Designing an antibody against an archaeal RelE/ParE family toxin

A phenylalanine on a helix, surrounded by other nonpolar side chains and a scattering of arginines and lysines, marks the site studied here. It belongs to a type II toxin-antitoxin system RelE/ParE family toxin from unclassified Candidatus Bathyarchaeota, and the binder is an antibody Fv. All structures and binding outcomes described here come from computational prediction, not from measurement.

The target sequence, possibly one domain of the protein: MNRKYRIEFTPRFRRRFKALSRDVQVRILRKVKLLQDDPYLGKPLRGEWRGIYSLRIGNFRVLYQLKDDCVFLLTVAHRKRIYQRQS

The starting design: VH: QVQLVESGGGVVRPGRSLRLSCAASGFTFSDYEMNWVRQAPGKGLEWVAYINSDGSRKYYRDSVKGRFTISRDDSKNTLYLQMNSLRTEDTAVYYCARDVFNFNISSGLFTYIEVWGLGTTVTVSS VL: DIVMTQSPLSLSVTPGEPASISCRSSQSVVDDLGTTYLDWYLQKPGHSPQLLIYLLSNRYSGVPDRFSGSGSGTEYTLKISRVEAEDVGVYYCMQSINDPRTFGQGTKLEIK

Backbone model:
Amino acid sequence: MNRKYRIEFTPRFRRRFKALSRDVQVRILRKVKLLQDDPYLGKPLRGEWRGIYSLRIGNFRVLYQLKDDCVFLLTVAHRKRIYQRQS
Amino acid sequence: QVQLVESGGGVVRPGRSLRLSCAASGFTFSDYEMNWVRQAPGKGLEWVAYINSDGSRKYYRDSVKGRFTISRDDSKNTLYLQMNSLRTEDTAVYYCARDVFNFNISSGLFTYIEVWGLGTTVTVSS
Amino acid sequence: DIVMTQSPLSLSVTPGEPASISCRSSQSVVDDLGTTYLDWYLQKPGHSPQLLIYLLSNRYSGVPDRFSGSGSGTEYTLKISRVEAEDVGVYYCMQSINDPRTFGQGTKLEIK
């Protein structure tokens, strides 16, 4: 069975994504598309972030959760800001 | 039903300022990115400025950087162009234009200038 | 800045005959996802510009199917299969892959 995961763009992700430059947006979409085949490409987080993965795109990070066959993109930001209190 | 109506054009001397307004109706203004495009008499189209939906990104053509400021007031459904230090080369009809921005995982980004206003005329002459 | 060069700059066409307008970009207008950011506009005499074709080959709502867009590399073409009197005006290509967005210089289409 060839399993594909659905990608869901949360409202927070959409808002932060729209504020990024065109170049960064294209690079993020290209890499996020890979999560459809392998949702474990991101690094699993620990502590207060347990259950969340971090996907690296240059100096940016996409945080996501995997539930059933769906990848929920939670937020995106520069690596220095991604772990600040945003949710 | 979608309407974009520019105003604030006029005749001014070089070095003076004007503020253009674009009143939007028939759509949810805050969802859309916006552009100013101009056309000198008898000439082609020239993109001037862009602003994204939340106002966090603004772009300008080089010849207007530092002189022009694009802005928006979503509570009034209005786009603005503040034009300072006007030059004779800025003489044109100025169009407000709605930009489409969307994205999905399959097709990537969609962006294009979609709906144009009626235009307002700016004449800069000594 | 990406320079957009149109040819011809003026075109006189007998009604019912085809027309073809070329646009060349000084560099690629295709992003890493394969989207081509090349649009076509028509400005009828005395009117604001109107969108005809977006993202290379997509007809905008209400645009007749006699209009089509195509291209590859840095060369793009707008075709009108049968020109009608309402098609007169100035045609512009535009790229939106990079800022500043830039237009071609325009192609005036007239009925012969």
């Amino acid at each position: 069975m060839n399993r594909k995961y659905r990608i869901e763009f949360t409202p927070r992700f959409r808002r932060r994504f729209k504020a990024l430059s065109r170049d960064v947006q294209v690079r993020i979409l290209r890499k996020v598309k890979l999560l459809q085949d392998d949702p474990y490409l991101g690094k699993p987080l620990r502590g207060e972030w347990r259950g969340i993965y971090s996907l690296r795109i240059g100096n940016f990070r996409v945080l996501y959760q995997l539930k059933d066959d769906c990848v929920f993109l939670l937020t995106v930001a520069h690596r220095k800001r991604i772990y600040q209190r945003q949710s | 039903q979608v309407q974009l109506v520019e105003s604030g054009g006029g005749v001014v001397r070089p070095g003076r300022s004007l503020r253009l307004s674009c009143a939007a109706s028939g759509f949810t203004f805050s969802d859309y990115e916006m552009n100013w495009v101009r056309q000198a008499p008898g000439k082609g189209l020239e993109w001037v400025a862009y602003i994204n939906s939340d106002g966090s990104r603004k772009y300008y053509r080089d010849s207007v950087k530092g002189r022009f400021t694009i802005s928006r007031d979503d509570s009034k459904n209005t786009l603005y162009l503040q034009m300072n230090s006007l030059r004779t080369e800025d003489t044109a009809v100025y169009y407000c234009a709605r930009d489409v921005f969307n994205f999905n995982i399959s097709s990537g980004l969609f962006t294009y200038i979609e709906v144009w206003g009626l235009g307002t005329t700016v004449t800069v002459s000594s | 800045d990406i320079v957009m060069t149109q040819s011809p700059l003026s075109l006189s066409v007998t009604p019912g005959e085809p027309a073809s307008i070329s646009c060349r970009s000084s560099q690629s207008v295709v992003d890493d996802l394969g989207t081509t950011y090349l649009d076509w506009y028509l400005q009828k005499p005395g009117h604001s510009p109107q969108l005809l074709i977006y993202l290379l080959s997509n007809r905008y709502s209400g645009v007749p199917d006699r209009f089509s867009g195509s291209g590859s590399g840095t060369e793009y073409t707008l075709k009108i299969s049968r020109v009608e009197a309402e098609d007169v005006g100035v045609y512009y290509c535009m790229q939106s892959i990079n800022d500043p967005r830039t237009f071609g210089q325009g192609t005036k289409l007239e009925i012969k």

Numbering runs sequentially along each chain and follows no antibody scheme. Binder residues are marked heavy-chain or light-chain. Each trial mutates the template, meaning the best design so far, and is compared with it.

At the start, heavy-chain Phe101, Phe103, Ile105 and Leu109 of CDR-H3 cover a patch that includes target Phe9, Phe17 and Leu29. CDR-L1 lies along target Val26 and Arg30, CDR-L3 meets target Arg22, and CDR-H2 reaches the backbone of target Lys18 and Leu20.

What does light-chain Asp99→Gln do in CDR-L3? The mutant is expected to be a stronger binder and becomes the template. Neither side chain keeps a steady contact with the target, and light-chain Asp31 loses its packing on target Val26, so the contacts do not explain the gain.

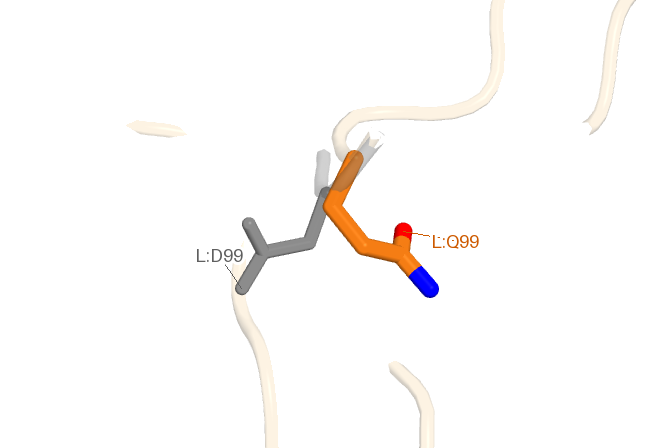
Light-chain Asp99→Gln, with the old side chain gray and the new one orange; target residues are blue in close-ups, but none is near enough to appear here. Only one of the repeated predictions is pictured each time, with dashes for its possible hydrogen bonds; the discussion ignores those that don't recur across predictions.

How does light-chain Leu33→Tyr fare in CDR-L1? A stronger binder is expected, and the tyrosine is carried forward. Like the leucine, it rests against target Leu29 and Arg30, while light-chain Asp31 regains target Val26. The broader ring may cover this stretch of helix more fully.

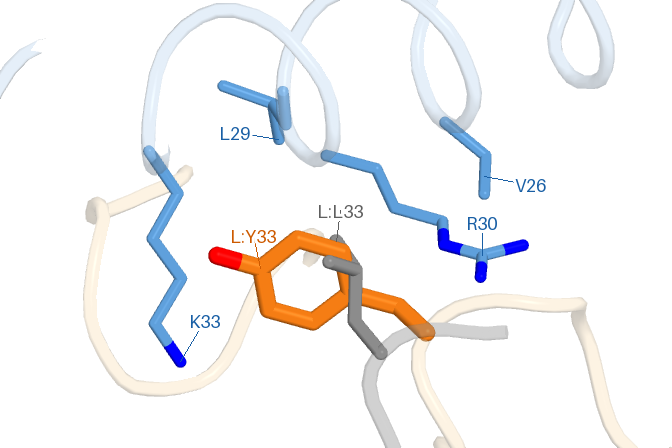
Light-chain Leu33→Tyr beside target Val26, Leu29, Arg30 and Lys33.

What follows from heavy-chain Phe103→Tyr + light-chain Tyr33→Leu? This design is expected to be a much weaker binder, so the template stands. Heavy-chain Tyr103 keeps target Phe9, Phe17 and Leu29 but loses Phe13 and Arg14, perhaps because a hydroxyl fits poorly in such nonpolar surroundings. Light-chain Leu33 adds contact with target Val26, yet it undoes the previous mutation, so the blame cannot go to the heavy chain alone.

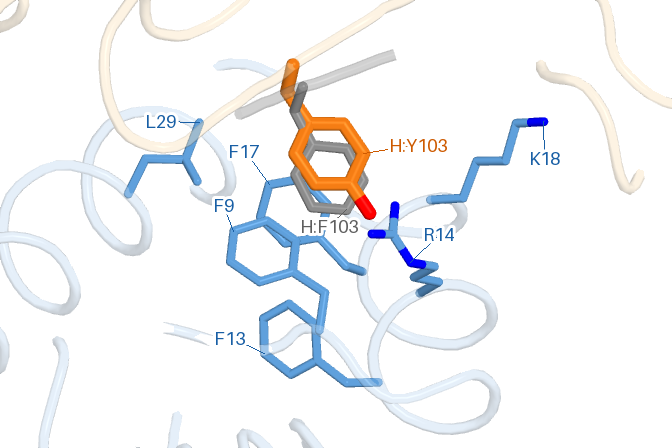
Heavy-chain Phe103→Tyr among target Phe9, Phe13, Arg14, Phe17, Lys18 and Leu29.

What about heavy-chain Leu109→Thr + light-chain Asp32→Ser? The pair is expected to give a weaker binder and is dropped. Heavy-chain Leu109 touches target Phe17, Arg22, Gln25, Val26 and Leu29, whereas the shorter threonine reaches only Phe17. The serine trades a salt bridge to target Arg30 for a hydrogen bond. Either loss could matter, and new heavy-chain bonds to target Lys18 apparently do not compensate.

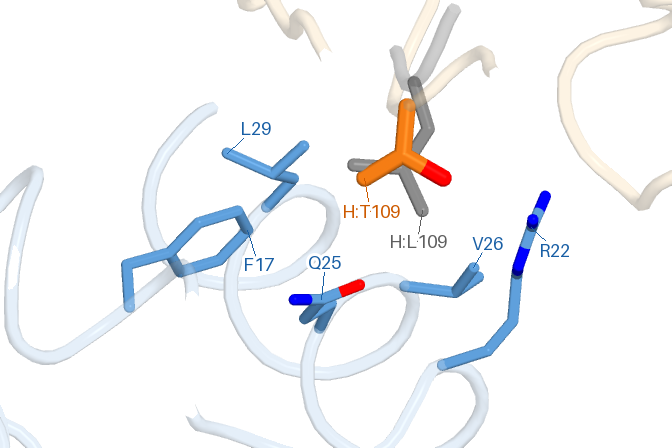
Heavy-chain Leu109→Thr with target Phe17, Arg22, Gln25, Val26 and Leu29.

How does CDR-H3 take heavy-chain Asn102→Glu? The result is expected to be a weaker binder, and the asparagine stays. It only grazes target Arg14, and the glutamate makes no lasting contact at all. An acid placed near an arginine does not guarantee a salt bridge, though so small a contact change leaves the loss largely unexplained.

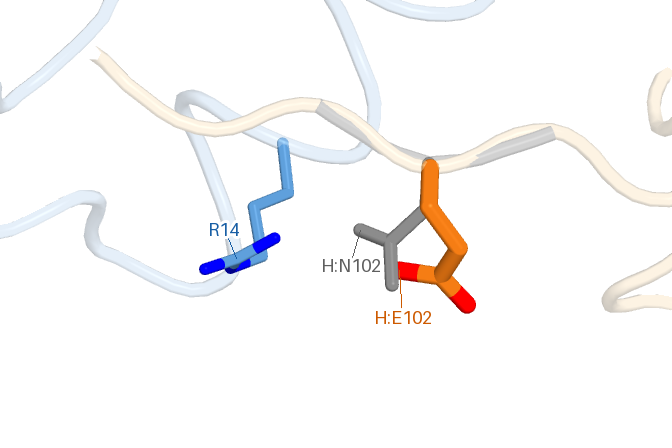
Heavy-chain Asn102→Glu near target Arg14.

What comes of heavy-chain Asn52→Leu + heavy-chain Phe110→Leu + light-chain Ser96→Asn? Together they are expected to make a stronger binder, and all three enter the template. In CDR-H2, heavy-chain Leu52 settles against target Ala19, which the asparagine only brushes. Heavy-chain position 110 has no steady target contact either way, and light-chain position 96 keeps its backbone hydrogen bond to target Arg22. Elsewhere, heavy-chain Glu33 gains a salt bridge to target Lys18. Leucine against alanine is a plausible nonpolar match, but this trial isolates none of the mutations.

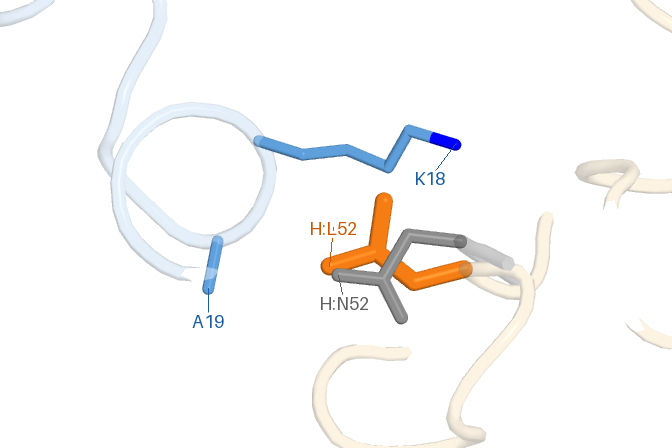
Heavy-chain Asn52→Leu beside target Lys18 and Ala19.

Where does heavy-chain Phe101→Thr + light-chain Asp31→Leu + light-chain Asn96→Glu lead? A far weaker binder is expected, and none is kept. The threonine retains target Lys18 but gives up the ring's contacts with target Phe17 and Gln25, and heavy-chain Leu109 comes away from target Phe17 and Leu29. Light-chain Leu31 adds packing on target Arg22, and light-chain Glu96 preserves the backbone bond to it. Poorer CDR-H3 packing is a likely cause, though the light-chain mutations may contribute.

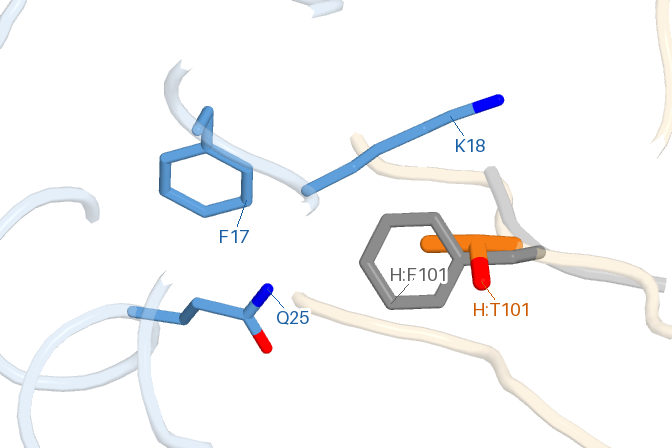
Heavy-chain Phe101→Thr with target Phe17, Lys18 and Gln25.

What happens with heavy-chain Ser56→Asp + light-chain Asp32→Arg? The mutant is expected to be a much weaker binder and is set aside. Heavy-chain position 56 loses a faint contact with target Ala19. Light-chain Arg32 abandons the salt bridge to target Arg30 and pairs with target Asp23, close to the like charge of target Arg27. Heavy-chain Leu109 also loses much of its packing, suggesting that the charge changes shift the binder on the site.

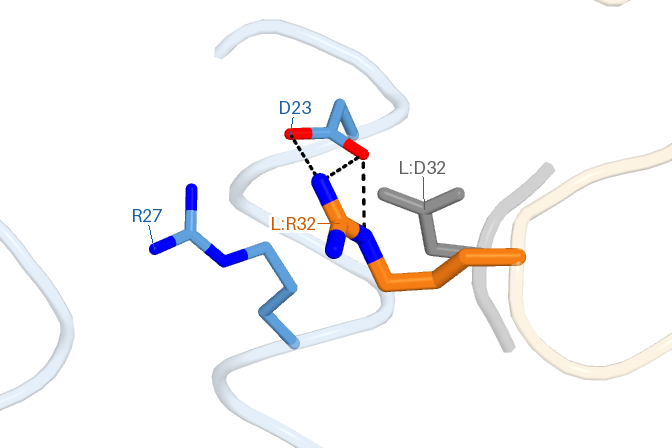
Light-chain Asp32→Arg near target Asp23 and Arg27, with the old binder laid onto the new pose.

What is the effect of heavy-chain Ile105→Pro + light-chain Pro100→Leu? This design is expected to be a stronger binder and takes over as the template. The proline covers target Ile7, Phe9, Val32 and Lys33, just as the isoleucine does, and light-chain position 100 has no steady contact before or after. New hydrogen bonds appear elsewhere, from light-chain Tyr33 to the backbone of target Leu29 and Arg30, and from light-chain Asn96 to target Arg22. Because proline restricts the backbone, either mutation may act through loop shape.

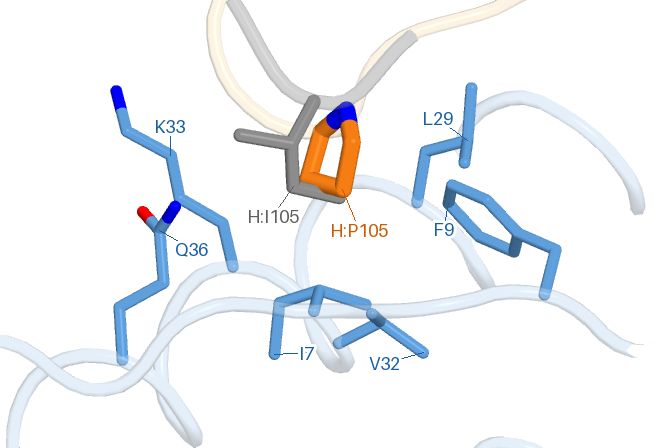
Heavy-chain Ile105→Pro among target Ile7, Phe9, Leu29, Val32, Lys33 and Gln36.

How does light-chain Tyr33→Val compare? It is expected to be a far weaker binder, so the tyrosine remains. Valine touches target Val26 and Arg30 but misses Leu29, and its side chain cannot hydrogen bond to the target backbone. Heavy-chain Pro105 loses target Val32, and heavy-chain Leu109 loses target Val26. The ring seems to help seat both chains on this helix.

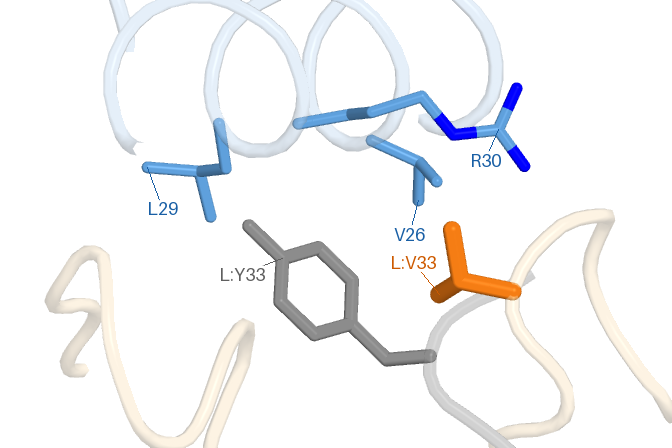
Light-chain Tyr33→Val beside target Val26, Leu29 and Arg30.

And light-chain Tyr33→Leu on its own? A weaker binder is expected, and the template is unchanged. Leucine keeps the packing on target Val26, Leu29 and Arg30 but lacks the hydrogen bonds, and the same neighbouring contacts disappear as with valine. The order of tyrosine, then leucine, then valine suggests that both reach and the hydroxyl count.

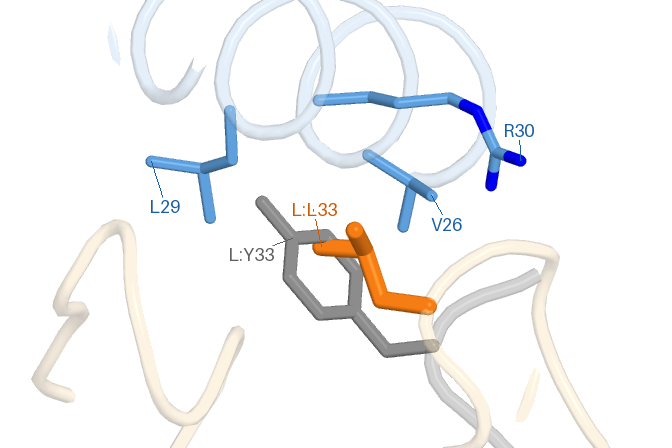
Light-chain Tyr33→Leu beside target Val26, Leu29 and Arg30.

What does heavy-chain Leu109→Tyr + light-chain Ile97→Trp bring? The pair is expected to produce a much weaker binder and is discarded. In the template, the leucine lies against target Phe17, Val26 and Leu29, and the isoleucine's backbone bonds to target Arg22. The mutant cannot be placed reliably on the target, so its contacts are unknown. Crowding by the larger rings is only a guess.

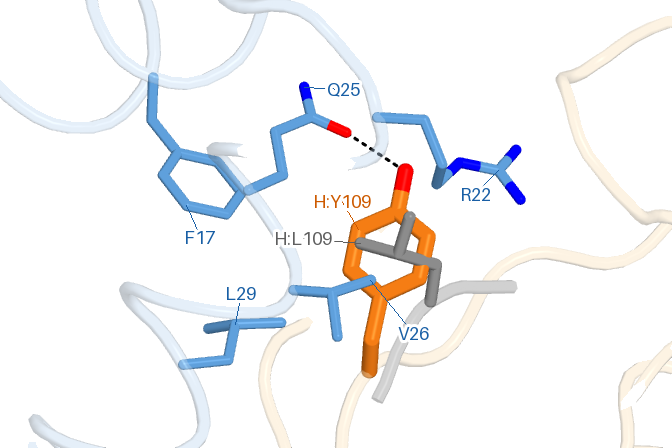
Heavy-chain Leu109→Tyr with target Phe17, Arg22, Gln25, Val26 and Leu29.

How does heavy-chain Phe101→His + light-chain Asn96→Gln + light-chain Ile97→Asp turn out? The expectation is a far weaker binder, and the template holds. Heavy-chain His101 gains a backbone hydrogen bond to target Lys18 but loses target Phe17 and Gln25. At target Arg22, light-chain Gln96 keeps only the backbone bond, and light-chain Asp97 scarcely makes contact despite its opposite charge. Lost packing and lost hydrogen bonds may both contribute.

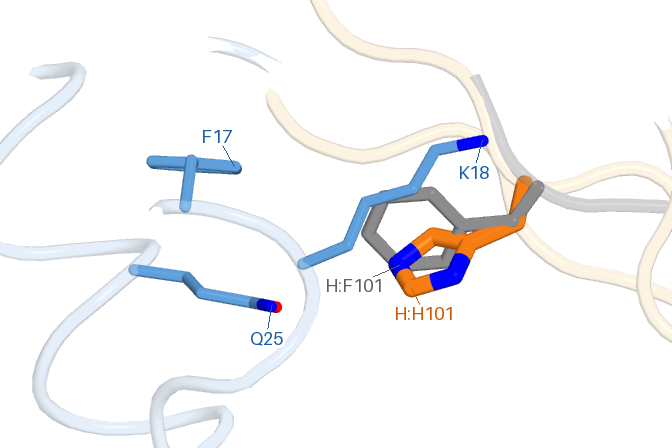
Heavy-chain Phe101→His with target Phe17, Lys18 and Gln25.

What results from heavy-chain Ser53→Arg + heavy-chain Phe103→Met + light-chain Asp31→Glu? This variant is expected to be a much weaker binder and goes no further. The methionine misses target Phe13, while the other mutations bring like charges together: heavy-chain Arg53 by target Arg14, and light-chain Glu31 by target Asp23. The salt bridge to target Lys18 and CDR-H2 contacts with target Ala19 also go. Repulsion and poorer packing are both plausible causes.

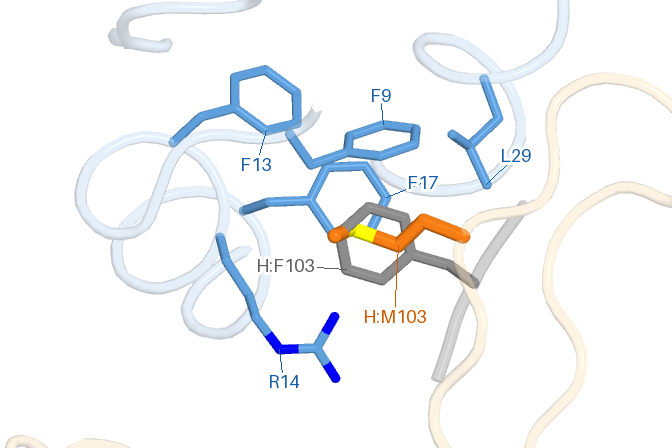
Heavy-chain Phe103→Met among target Phe9, Phe13, Arg14, Phe17 and Leu29.

What does light-chain Asp32→Glu do? The mutant is expected to be about as strong a binder as the template, which keeps its aspartate. Both acids lie against target Arg30 and form a salt bridge with it, so charge seems to matter more here than length.

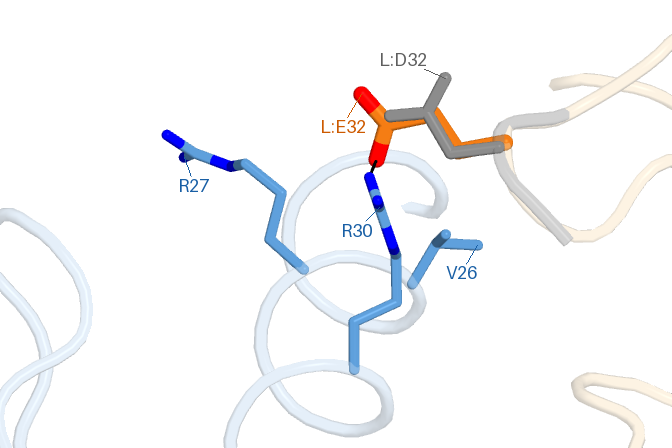
Light-chain Asp32→Glu near target Val26, Arg27 and Arg30.

How does heavy-chain Phe103→Tyr + light-chain Tyr33→Leu + light-chain Ile97→Val fare? A far weaker binder is expected, and nothing is carried forward. Heavy-chain Tyr103 loses target Phe13, Arg14 and Phe17. Light-chain Leu33 loses target Leu29 and the backbone hydrogen bonds, while light-chain Val97 keeps its bond to target Arg22. The leucine alone costs less, so the other mutations probably add to the damage, and the contacts point to heavy-chain Tyr103.

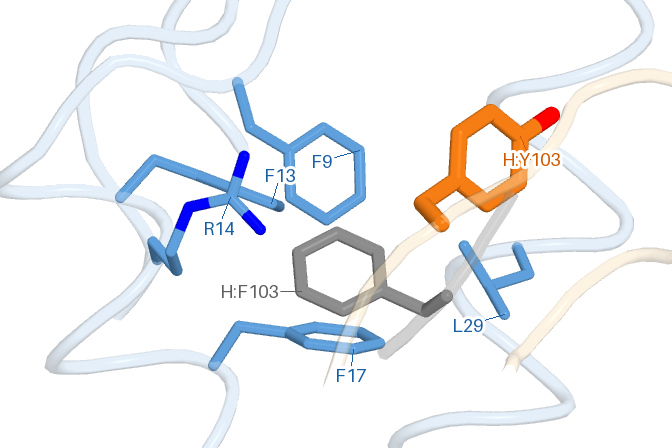
Heavy-chain Phe103→Tyr among target Phe9, Phe13, Arg14, Phe17 and Leu29.

What happens in CDR-H2 with heavy-chain Leu52→His? The design is expected to be a weaker binder, so the leucine stays. Histidine leaves target Ala19 for target Lys18, touching it and bonding to its backbone. Across the interface, light-chain Tyr33 loses its hydrogen bonds and heavy-chain Pro105 loses target Val32. The new polar contact may come at the price of a poorer overall fit.

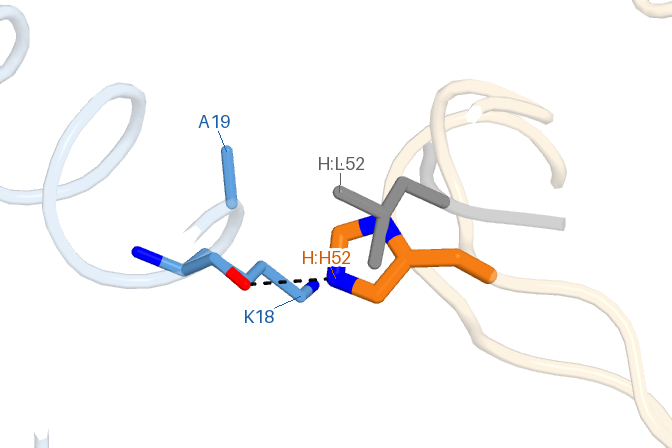
Heavy-chain Leu52→His beside target Lys18 and Ala19.

What about light-chain Tyr33→Arg? It is expected to be a much weaker binder and is not adopted. The tyrosine's packing and hydrogen bonds vanish, and the arginine sits near the like charge of target Lys33. Repulsion probably compounds the loss of the ring.

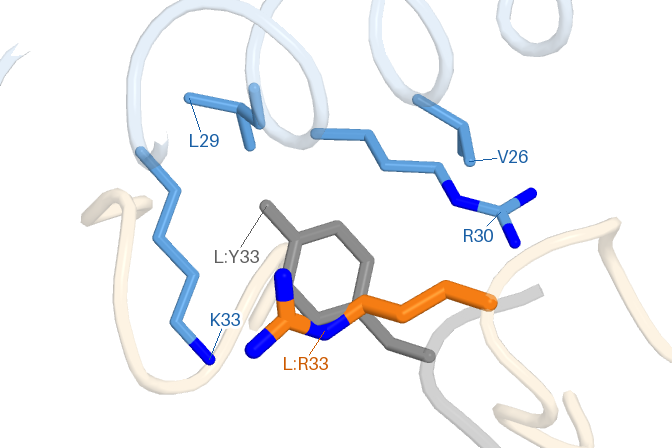
Light-chain Tyr33→Arg with target Val26, Leu29, Arg30 and Lys33.

The best design overall is the template formed in the ninth trial. It carries heavy-chain Asn52→Leu + Ile105→Pro + Phe110→Leu and light-chain Leu33→Tyr + Ser96→Asn + Asp99→Gln + Pro100→Leu. It is expected to be a far stronger binder than the starting design, and its interface is predicted with confidence.

Its sequence: VH: QVQLVESGGGVVRPGRSLRLSCAASGFTFSDYEMNWVRQAPGKGLEWVAYILSDGSRKYYRDSVKGRFTISRDDSKNTLYLQMNSLRTEDTAVYYCARDVFNFNPSSGLLTYIEVWGLGTTVTVSS VL: DIVMTQSPLSLSVTPGEPASISCRSSQSVVDDYGTTYLDWYLQKPGHSPQLLIYLLSNRYSGVPDRFSGSGSGTEYTLKISRVEAEDVGVYYCMQNINQLRTFGQGTKLEIK

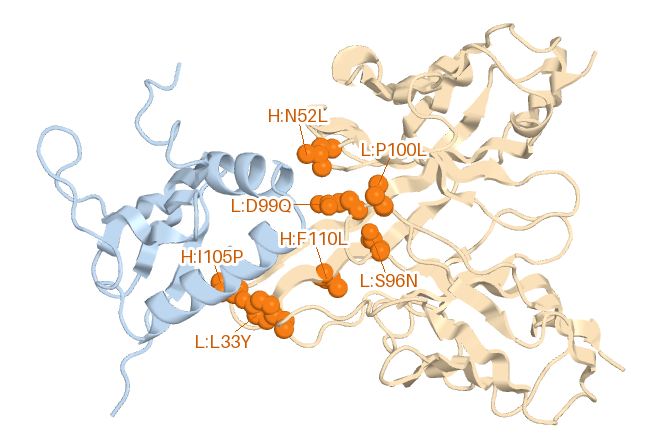
The whole final complex, with the target pale blue, the binder pale orange and the side chains that differ from the start as orange spheres.

Against this target, the predictions favor a closely fitted nonpolar CDR-H3. Heavy-chain Phe103 lies among target Phe9, Phe13, Phe17 and Leu29, heavy-chain Phe101 and Leu109 also meet target Phe17, and heavy-chain Pro105 covers target Ile7 and Val32. Every replacement of those phenylalanines or that leucine is predicted to weaken binding, although each comes with other mutations.

Around this core, the clearest preference is for tyrosine at light-chain 33, which combines packing with hydrogen bonds to the target's helix. The predictions also favor either acid at light-chain 32 facing target Arg30, leucine at heavy-chain 52 against target Ala19, and glutamine over aspartate at light-chain 99, for reasons the contacts do not show. Light-chain Asn96 and Ile97 hold target Arg22 through hydrogen bonds. The predictions disfavor smaller, bulkier or more polar side chains at heavy-chain 101, 103 and 109, as well as designs that bring positive charge beside target Arg14, Arg27 or Lys33.